Scientist: The target is archaeal elongation factor 1-beta: MELNLAVNMRIMPEGVETDLNEIKEKLNGIVEKYGKVNSADAKPIAFGLKALEVVVLLNDKKGGTDEIQAEISKIFGVGEVDVTGMTLI

The starting antibody Fv is: VH: QVQLVQSGAEVKKPGSSVKVSCKASGYFSNKLYLSWVRQAPGQGLEWIGGIIEKSGKANYNAKFQGRVTITVDKSTTTAYMELSSLRSEDTAVYFCARVGQMEDYSASVVWGQGTTVTVSS VL: DIQMTQSPSSLSASVGDRVTITCKASQSISNNLAWYQQKPGKAPKFLIYAASARASGVPDRFSGSGSGTDFTLTISSLQPEDFATYFCQQFDSTPLTFGQGTKLEIK

Folding the sequences together gives this model.
Amino acid sequence: MELNLAVNMRIMPEGVETDLNEIKEKLNGIVEKYGKVNSADAKPIAFGLKALEVVVLLNDKKGGTDEIQAEISKIFGVGEVDVTGMTLI
Amino acid sequence: QVQLVQSGAEVKKPGSSVKVSCKASGYFSNKLYLSWVRQAPGQGLEWIGGIIEKSGKANYNAKFQGRVTITVDKSTTTAYMELSSLRSEDTAVYFCARVGQMEDYSASVVWGQGTTVTVSS
Amino acid sequence: DIQMTQSPSSLSASVGDRVTITCKASQSISNNLAWYQQKPGKAPKFLIYAASARASGVPDRFSGSGSGTDFTLTISSLQPEDFATYFCQQFDSTPLTFGQGTKLEIK
């Protein structure tokens, strides 16, 4: 399967005490049906709030972005999931 | 653009409580976290606590735990900070600050104008 | 608690000067640092986050640098509207803490 689409996602925790590592650990199980997790990094926002910025690699004709977003939103401690960009590679 | 408007100045006696409001007006996309910070005369800024607007879950500086309650009314887009058992040391300007994102995904922190609380006997 | 120490506490400078303000954390905070500007009687204004990222609408004469424990705010060419007090804030761990401030005054 050719992975030719990079999808940028931002995962917002529901609170400042949410363990982003626990969320990060669940990403592979969700994404592997469609592609691969390329990166997942915690990025500071302000006032103790941090986001998890994720790049997933998908096939642009197979898709999976909406399903991945929906499944990540079900993880305990996740507040919001936004798709912030897509790039053909 | 988001503006935060706080309630007016208050003069309180020791032992009483104060409840400061912070109302958001204007465009409100990407609401994430609202925080309360105070500034005593001649001193720096001190974080009190904050609240995730979506869930209503608050967190507090342990220094204030047990005396402070932070809430949000989503229907009016208004946050509240109530501080009880007031002492003269609680005399300060109290600010709300909202953390969010701009449309370009850069971080945004918008501050209210401040509410002066004076505690004196 | 993480202590944030700013240097200098106050500074006199002229329009056009390059100004540098430092902030030191008592332990590593990675890049979990913000800078704010505050004018007398006003709320703080958001300048820099993640140690070096400019907030929207902040002029490019403002820049931030550093990681770990040592951080710097630089104003490359001071303008009349830049005379204010500047605060750093760590947001690596609770309680969130601010530096004591640096007052920048006209010479």

Where do they meet?

Colleague: All the structures and binding effects here are computed predictions, not laboratory measurements. HC and LC mark heavy- and light-chain residues, numbered sequentially along each chain. Target loop residue F47 sits between the chains, surrounded by side chains including HC W47, HC V99, LC F91 and LC F98. The heavy chain also reaches target strand residues R10 and M12 and the loop from E14 to E17.

Scientist: HC L32, in CDR-H1, rests against target M12 and L49. How does L32Y affect the bound state?

Colleague: It is predicted to stabilise it, so this variant becomes the current lead. Tyrosine keeps both contacts, and HC Q101 now meets target I45. The larger ring probably covers this hydrophobic patch better.

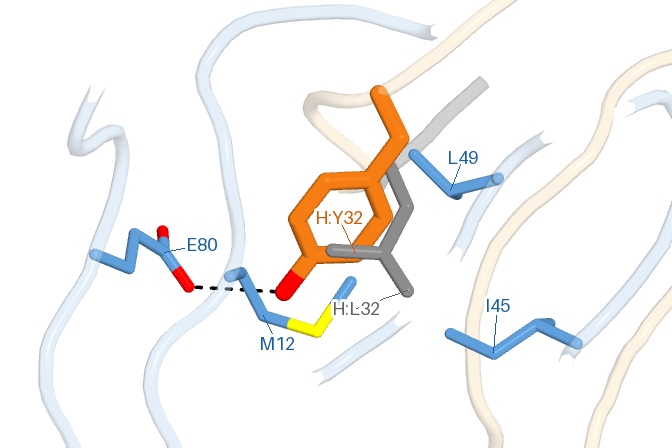
HC L32Y, with the old side chain gray, the new one orange, and target M12, I45, L49 and E80 blue. Dashes in these pictures mark polar contacts in a single prediction; the description keeps to bonds found in a majority of the models.

Scientist: HC A107, in CDR-H3, touches target I45. Which binds more tightly, A107P or the current lead?

Colleague: Neither; they are modelled as about equivalent, so alanine stays. Proline adds target R10, but HC Y105 stops packing against target R10 and T84. Gains and losses may cancel.

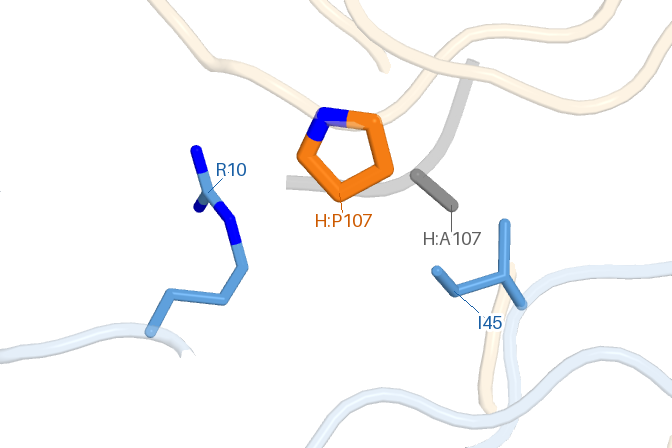
HC A107P beside target R10 and I45, with the old binder laid onto the new pose.

Scientist: HC Y33, in CDR-H1, contacts target V16 and F47. Would ordering Y33V give me a better binder?

Colleague: No, an equivalent one is expected, and the lead stands. Valine keeps only target V16. The pose shifts, and new hydrogen bonds from HC N30 and Y32 to the target backbone may compensate.

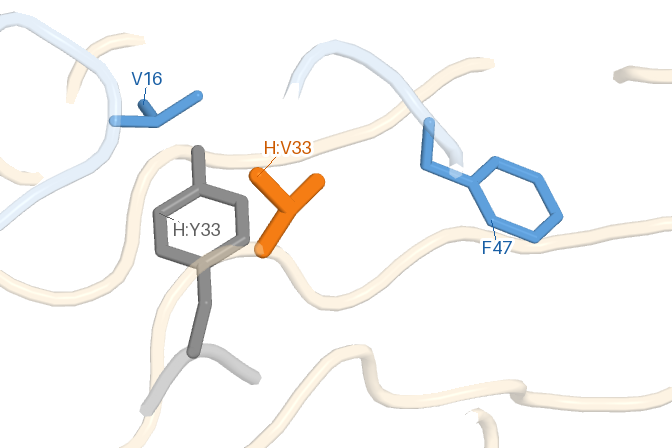
HC Y33V with target V16 and F47.

Scientist: HC Y105, in CDR-H3, lies against target R10 and T84. Does Y105P reduce affinity?

Colleague: Yes, predicted affinity falls sharply, and no reliable pose emerges. In the starting design this residue's backbone hydrogen-bonds to target R10. Proline, rigid and lacking an amide hydrogen, may disrupt that pairing.

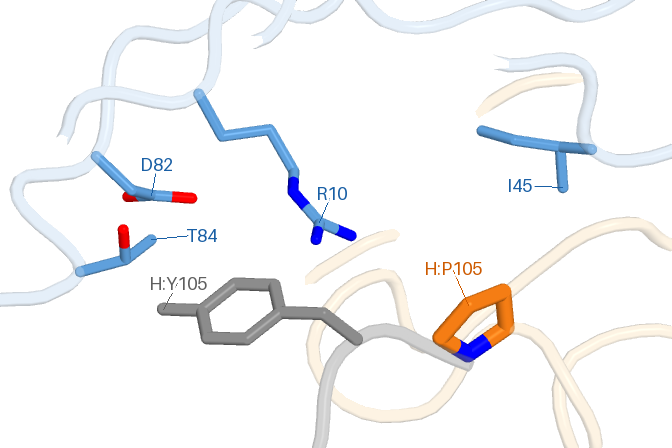
HC Y105P laid onto the earlier pose, near target R10, I45, D82 and T84.

Scientist: LC F91, in CDR-L3, spans target P44 through G48. What does F91Y do to the bound state?

Colleague: Its computed stability is essentially unaltered, so phenylalanine stays. Tyrosine keeps those contacts and hydrogen-bonds to the backbone of target I45, perhaps just repaying the cost of burying its hydroxyl.

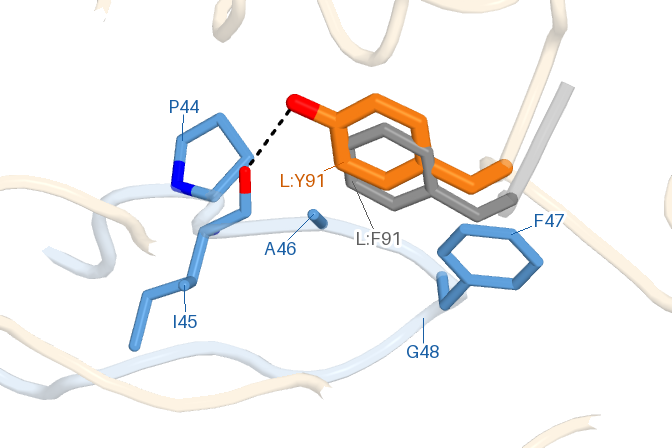
LC F91Y along target P44 to G48.

Scientist: LC Q89, also in CDR-L3, touches target F47. Does Q89W or the current lead bind more tightly?

Colleague: The lead, by a wide predicted margin. The variant cannot be placed with confidence; tryptophan probably takes space that target F47 needs.

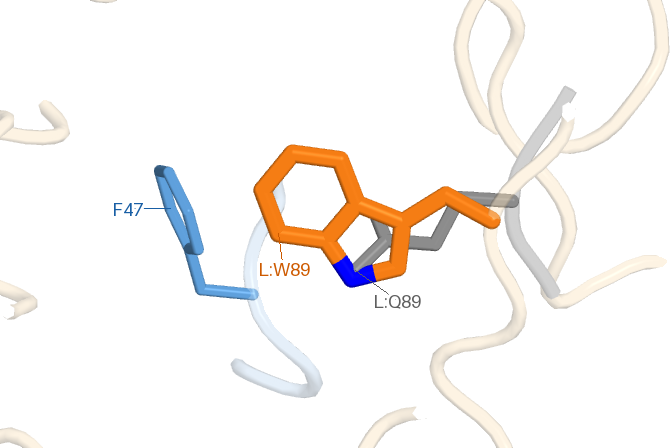
LC Q89W beside target F47.

Scientist: HC I52, in CDR-H2, meets target E14 and G15. Would I52R be a better binder?

Colleague: No, it is predicted to be worse. Arginine touches target E14 and G79 without forming a salt bridge, and HC Y33 loses target F47. A nearby acidic residue apparently isn't enough to reward a positive charge.

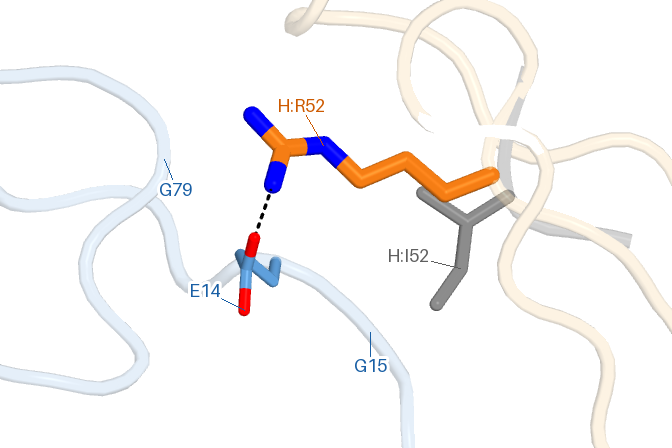
HC I52R with target E14, G15 and G79.

Scientist: LC L96, in CDR-L3, lines the pocket for target F47. Does L96V reduce affinity?

Colleague: No, modelled affinity increases, making this the current lead. Valine still touches target F47, and HC K54 gains a salt bridge to target E14. The shorter side chain may let the target settle more comfortably, although some contacts elsewhere are lost.

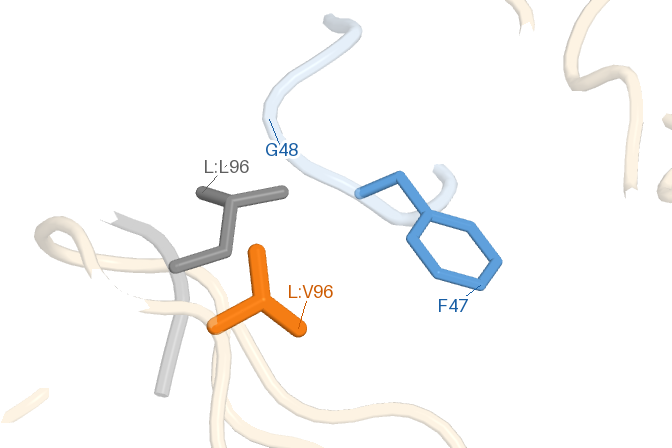
LC L96V with target F47 and G48.

Scientist: HC V99, in CDR-H3, contacts target I45, A46, F47 and L49. How would you characterise the impact of V99P?

Colleague: The predicted complex is strongly destabilised. The pose moves and proline retains only target I45, suggesting that it bends the loop out of a close fit.

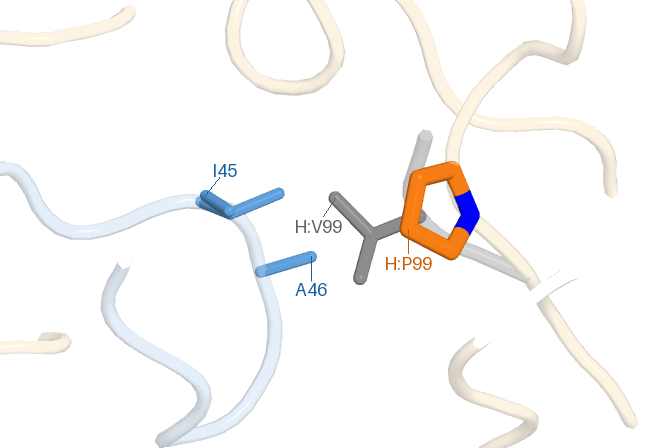
HC V99P near target I45 and A46, with the old binder laid onto the new pose.

Scientist: Compare HC V99M, replacing that same valine, with the current lead. Which binds more tightly?

Colleague: The lead is expected to, by far. Methionine yields no trustworthy pose. It is hydrophobic too, but may be too long for this space.

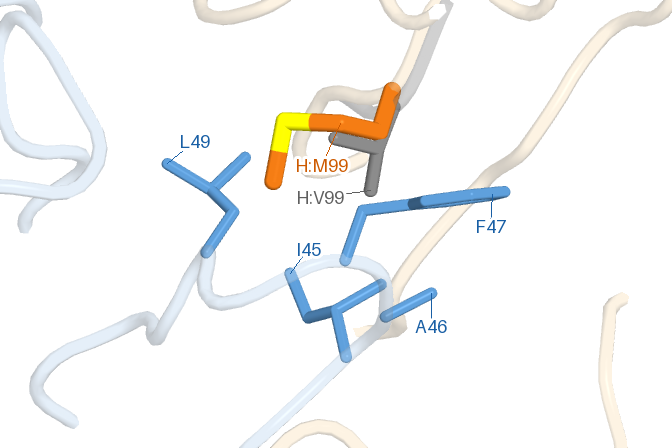
HC V99M laid onto the earlier pose, with target I45, A46, F47 and L49.

Scientist: LC A34, in CDR-L1, only grazes target I45. Would ordering A34F get me a better binder?

Colleague: No, a much worse one is predicted, with no dependable binding arrangement. Slight contact needn't mean spare room, and the ring probably crowds its neighbours.

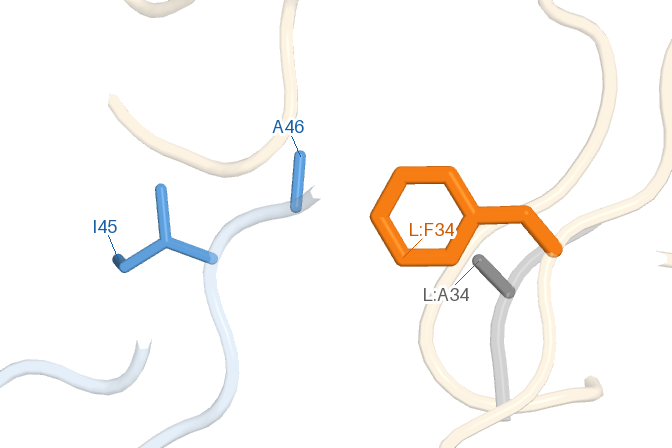
LC A34F near target I45 and A46.

Scientist: HC A107 touches target I45, and LC F91 covers target P44 through G48. Do HC A107K and LC F91V together reduce affinity?

Colleague: Yes, computed affinity drops greatly. Lysine finds no lasting contact, and valine reaches only target A46. Losing the aromatic surface is a plausible cause, but neither mutation is tested alone.

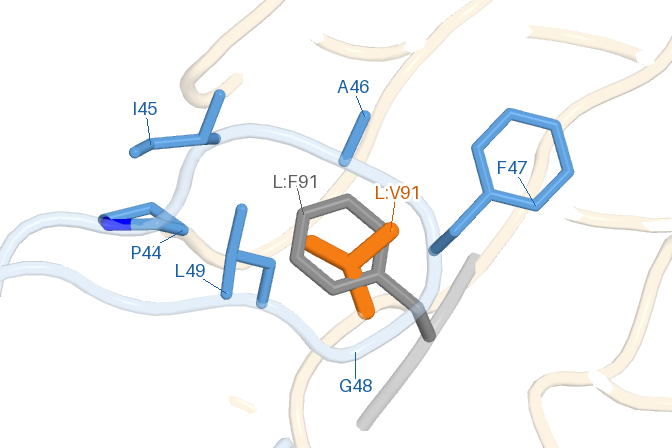
LC F91V along target P44 to L49.

Scientist: HC I52 now contacts target G15, V16 and E17, while HC V99 meets target I45, A46, F47 and L49. How do I52L and V99I together affect the bound state?

Colleague: They destabilise it in the prediction. Leucine keeps only target G15, and isoleucine only target F47 and L49. Exact shape seems to matter even for conservative mutations, though their effects can't be separated here.

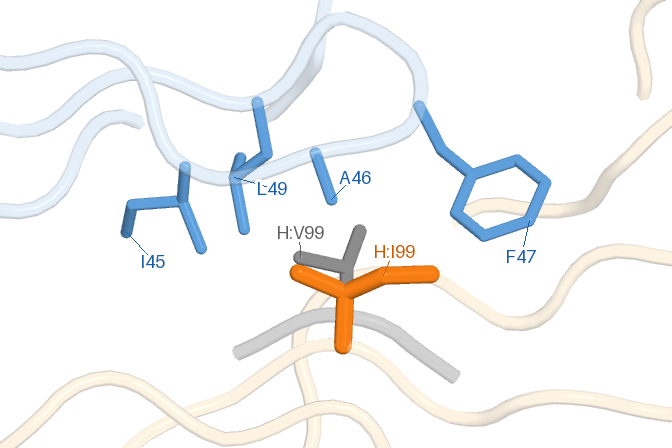
HC V99I with target I45, A46, F47 and L49.

Scientist: In CDR-H3, HC S106 just brushes target R10, and HC A107 touches target I45. Which binds more tightly, S106G with A107P, or the current lead?

Colleague: The double variant is predicted to, and becomes the current lead. Glycine remains at the fringe of target R10, proline contacts both R10 and I45, and HC Y105 loses target D82. Proline alone is neutral in an earlier lead, so glycine may help the loop accommodate it, but glycine's own effect isn't isolated.

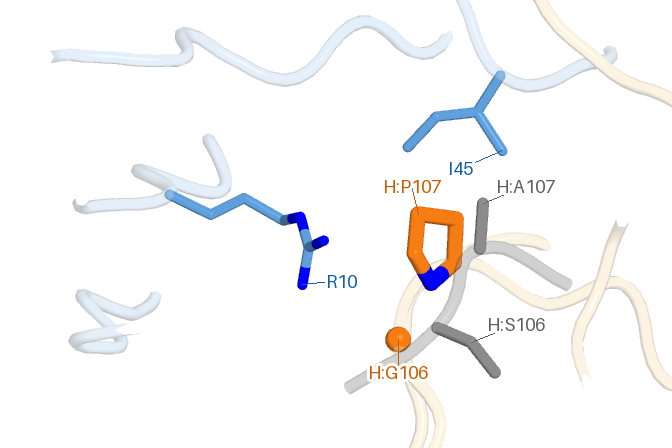
HC S106G and A107P beside target R10 and I45.

Scientist: HC S35, in CDR-H1, and LC V96 both touch target F47. Would HC S35F with LC V96L give me a better binder?

Colleague: No, expect a far worse one, with no convincing modelled pose. Earlier leads accommodate that leucine, so I suspect the new phenylalanine obstructs the pocket, though this pair can't establish that.

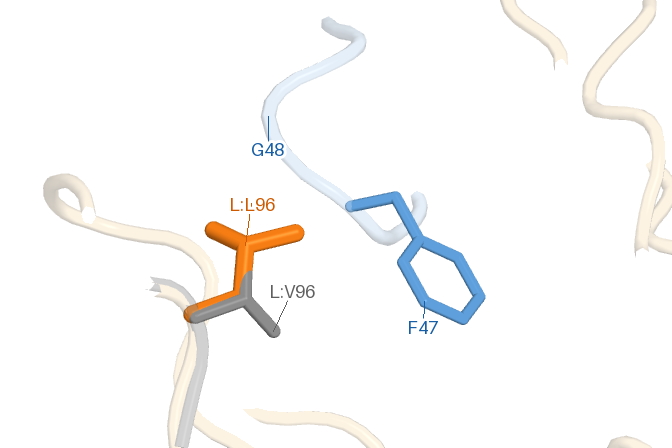
LC V96L laid onto the earlier pose, beside target F47 and G48.

Scientist: Back to HC V99, against target I45, A46, F47 and L49. Does V99L reduce affinity?

Colleague: Yes, predicted affinity falls steeply. Leucine loses target A46 and F47, and HC Q101 loses its hydrogen bond to target R10. Taken with proline, methionine and isoleucine, this suggests a space suited to valine's compact, branched shape.

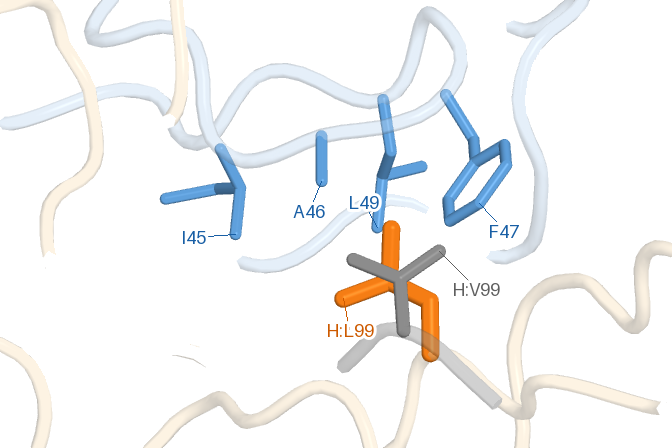
HC V99L with target I45, A46, F47 and L49.

Scientist: LC F91 still spans target P44 through G48. How does F91Y affect the current lead's bound state?

Colleague: It is predicted to be greatly destabilised. The pose shifts, tyrosine misses target G48 and makes no hydrogen bond to I45, and HC K54 loses its salt bridge. The same mutation is neutral earlier, so the intervening mutations may leave less room for a hydroxyl.

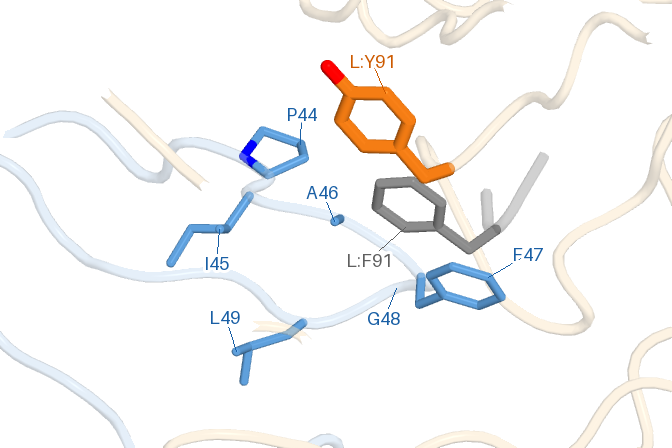
LC F91Y along target P44 to L49.

Scientist: HC Q101, in CDR-H3, hydrogen-bonds to target R10 and E80 and touches M12. Which binds more tightly, Q101F or the current lead?

Colleague: The lead, according to the prediction. Phenylalanine lies against target R10, M12, I45 and A51, but cannot make those hydrogen bonds. Extra packing apparently doesn't replace a polar partner for the two charged residues.

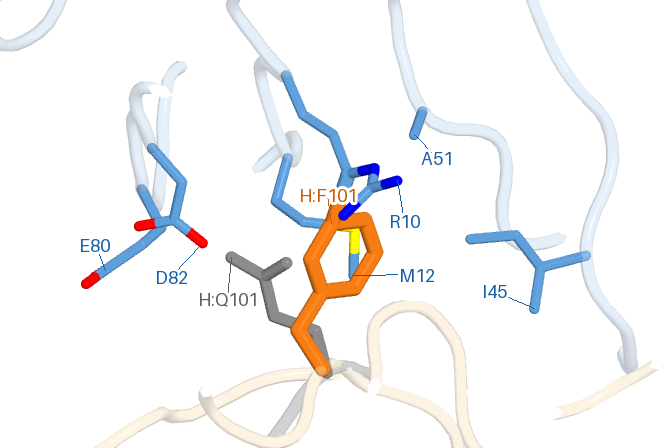
HC Q101F among target R10, M12, I45, A51, E80 and D82.

Scientist: Which design is best overall?

Colleague: The one carrying HC L32Y, S106G and A107P with LC L96V, predicted to bind far better than the start: VH: QVQLVQSGAEVKKPGSSVKVSCKASGYFSNKYYLSWVRQAPGQGLEWIGGIIEKSGKANYNAKFQGRVTITVDKSTTTAYMELSSLRSEDTAVYFCARVGQMEDYGPSVVWGQGTTVTVSS VL: DIQMTQSPSSLSASVGDRVTITCKASQSISNNLAWYQQKPGKAPKFLIYAASARASGVPDRFSGSGSGTDFTLTISSLQPEDFATYFCQQFDSTPVTFGQGTKLEIK

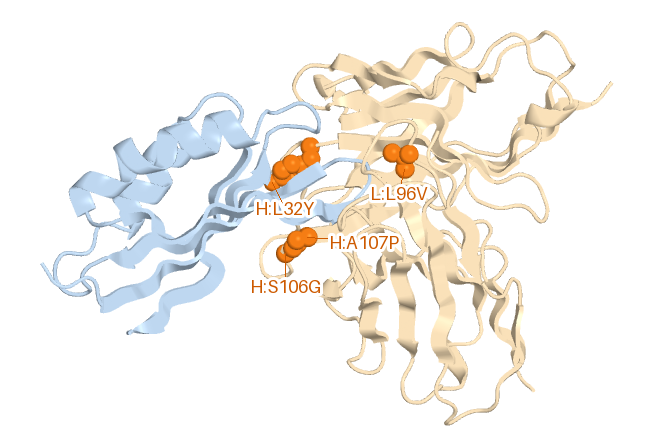
The final complex, target pale blue and binder pale orange, with side chains that differ from the start as orange spheres.

Scientist: So what does this target want from a binder?

Colleague: The predictions favour a closely fitted pocket for target F47, with aromatic walls including LC F91 and compact valines at HC 99 and LC 96. Beside it, they favour tyrosine at HC 32, covering target M12 and L49 and hydrogen-bonding to E80, and the HC G106 and P107 pair near target R10 and I45. HC Q101 supplies hydrogen bonds, while HC I52 fits the acidic loop where HC K54 and K57 pair with target E14 and E17.

They disfavour bulky rings at LC 34, LC 89 and probably HC 35, proline at HC 99 or 105, longer side chains at HC 99, arginine at HC 52 and phenylalanine at HC 101. Even an added hydroxyl at LC 91 is a risk, tolerated in one background and costly in another.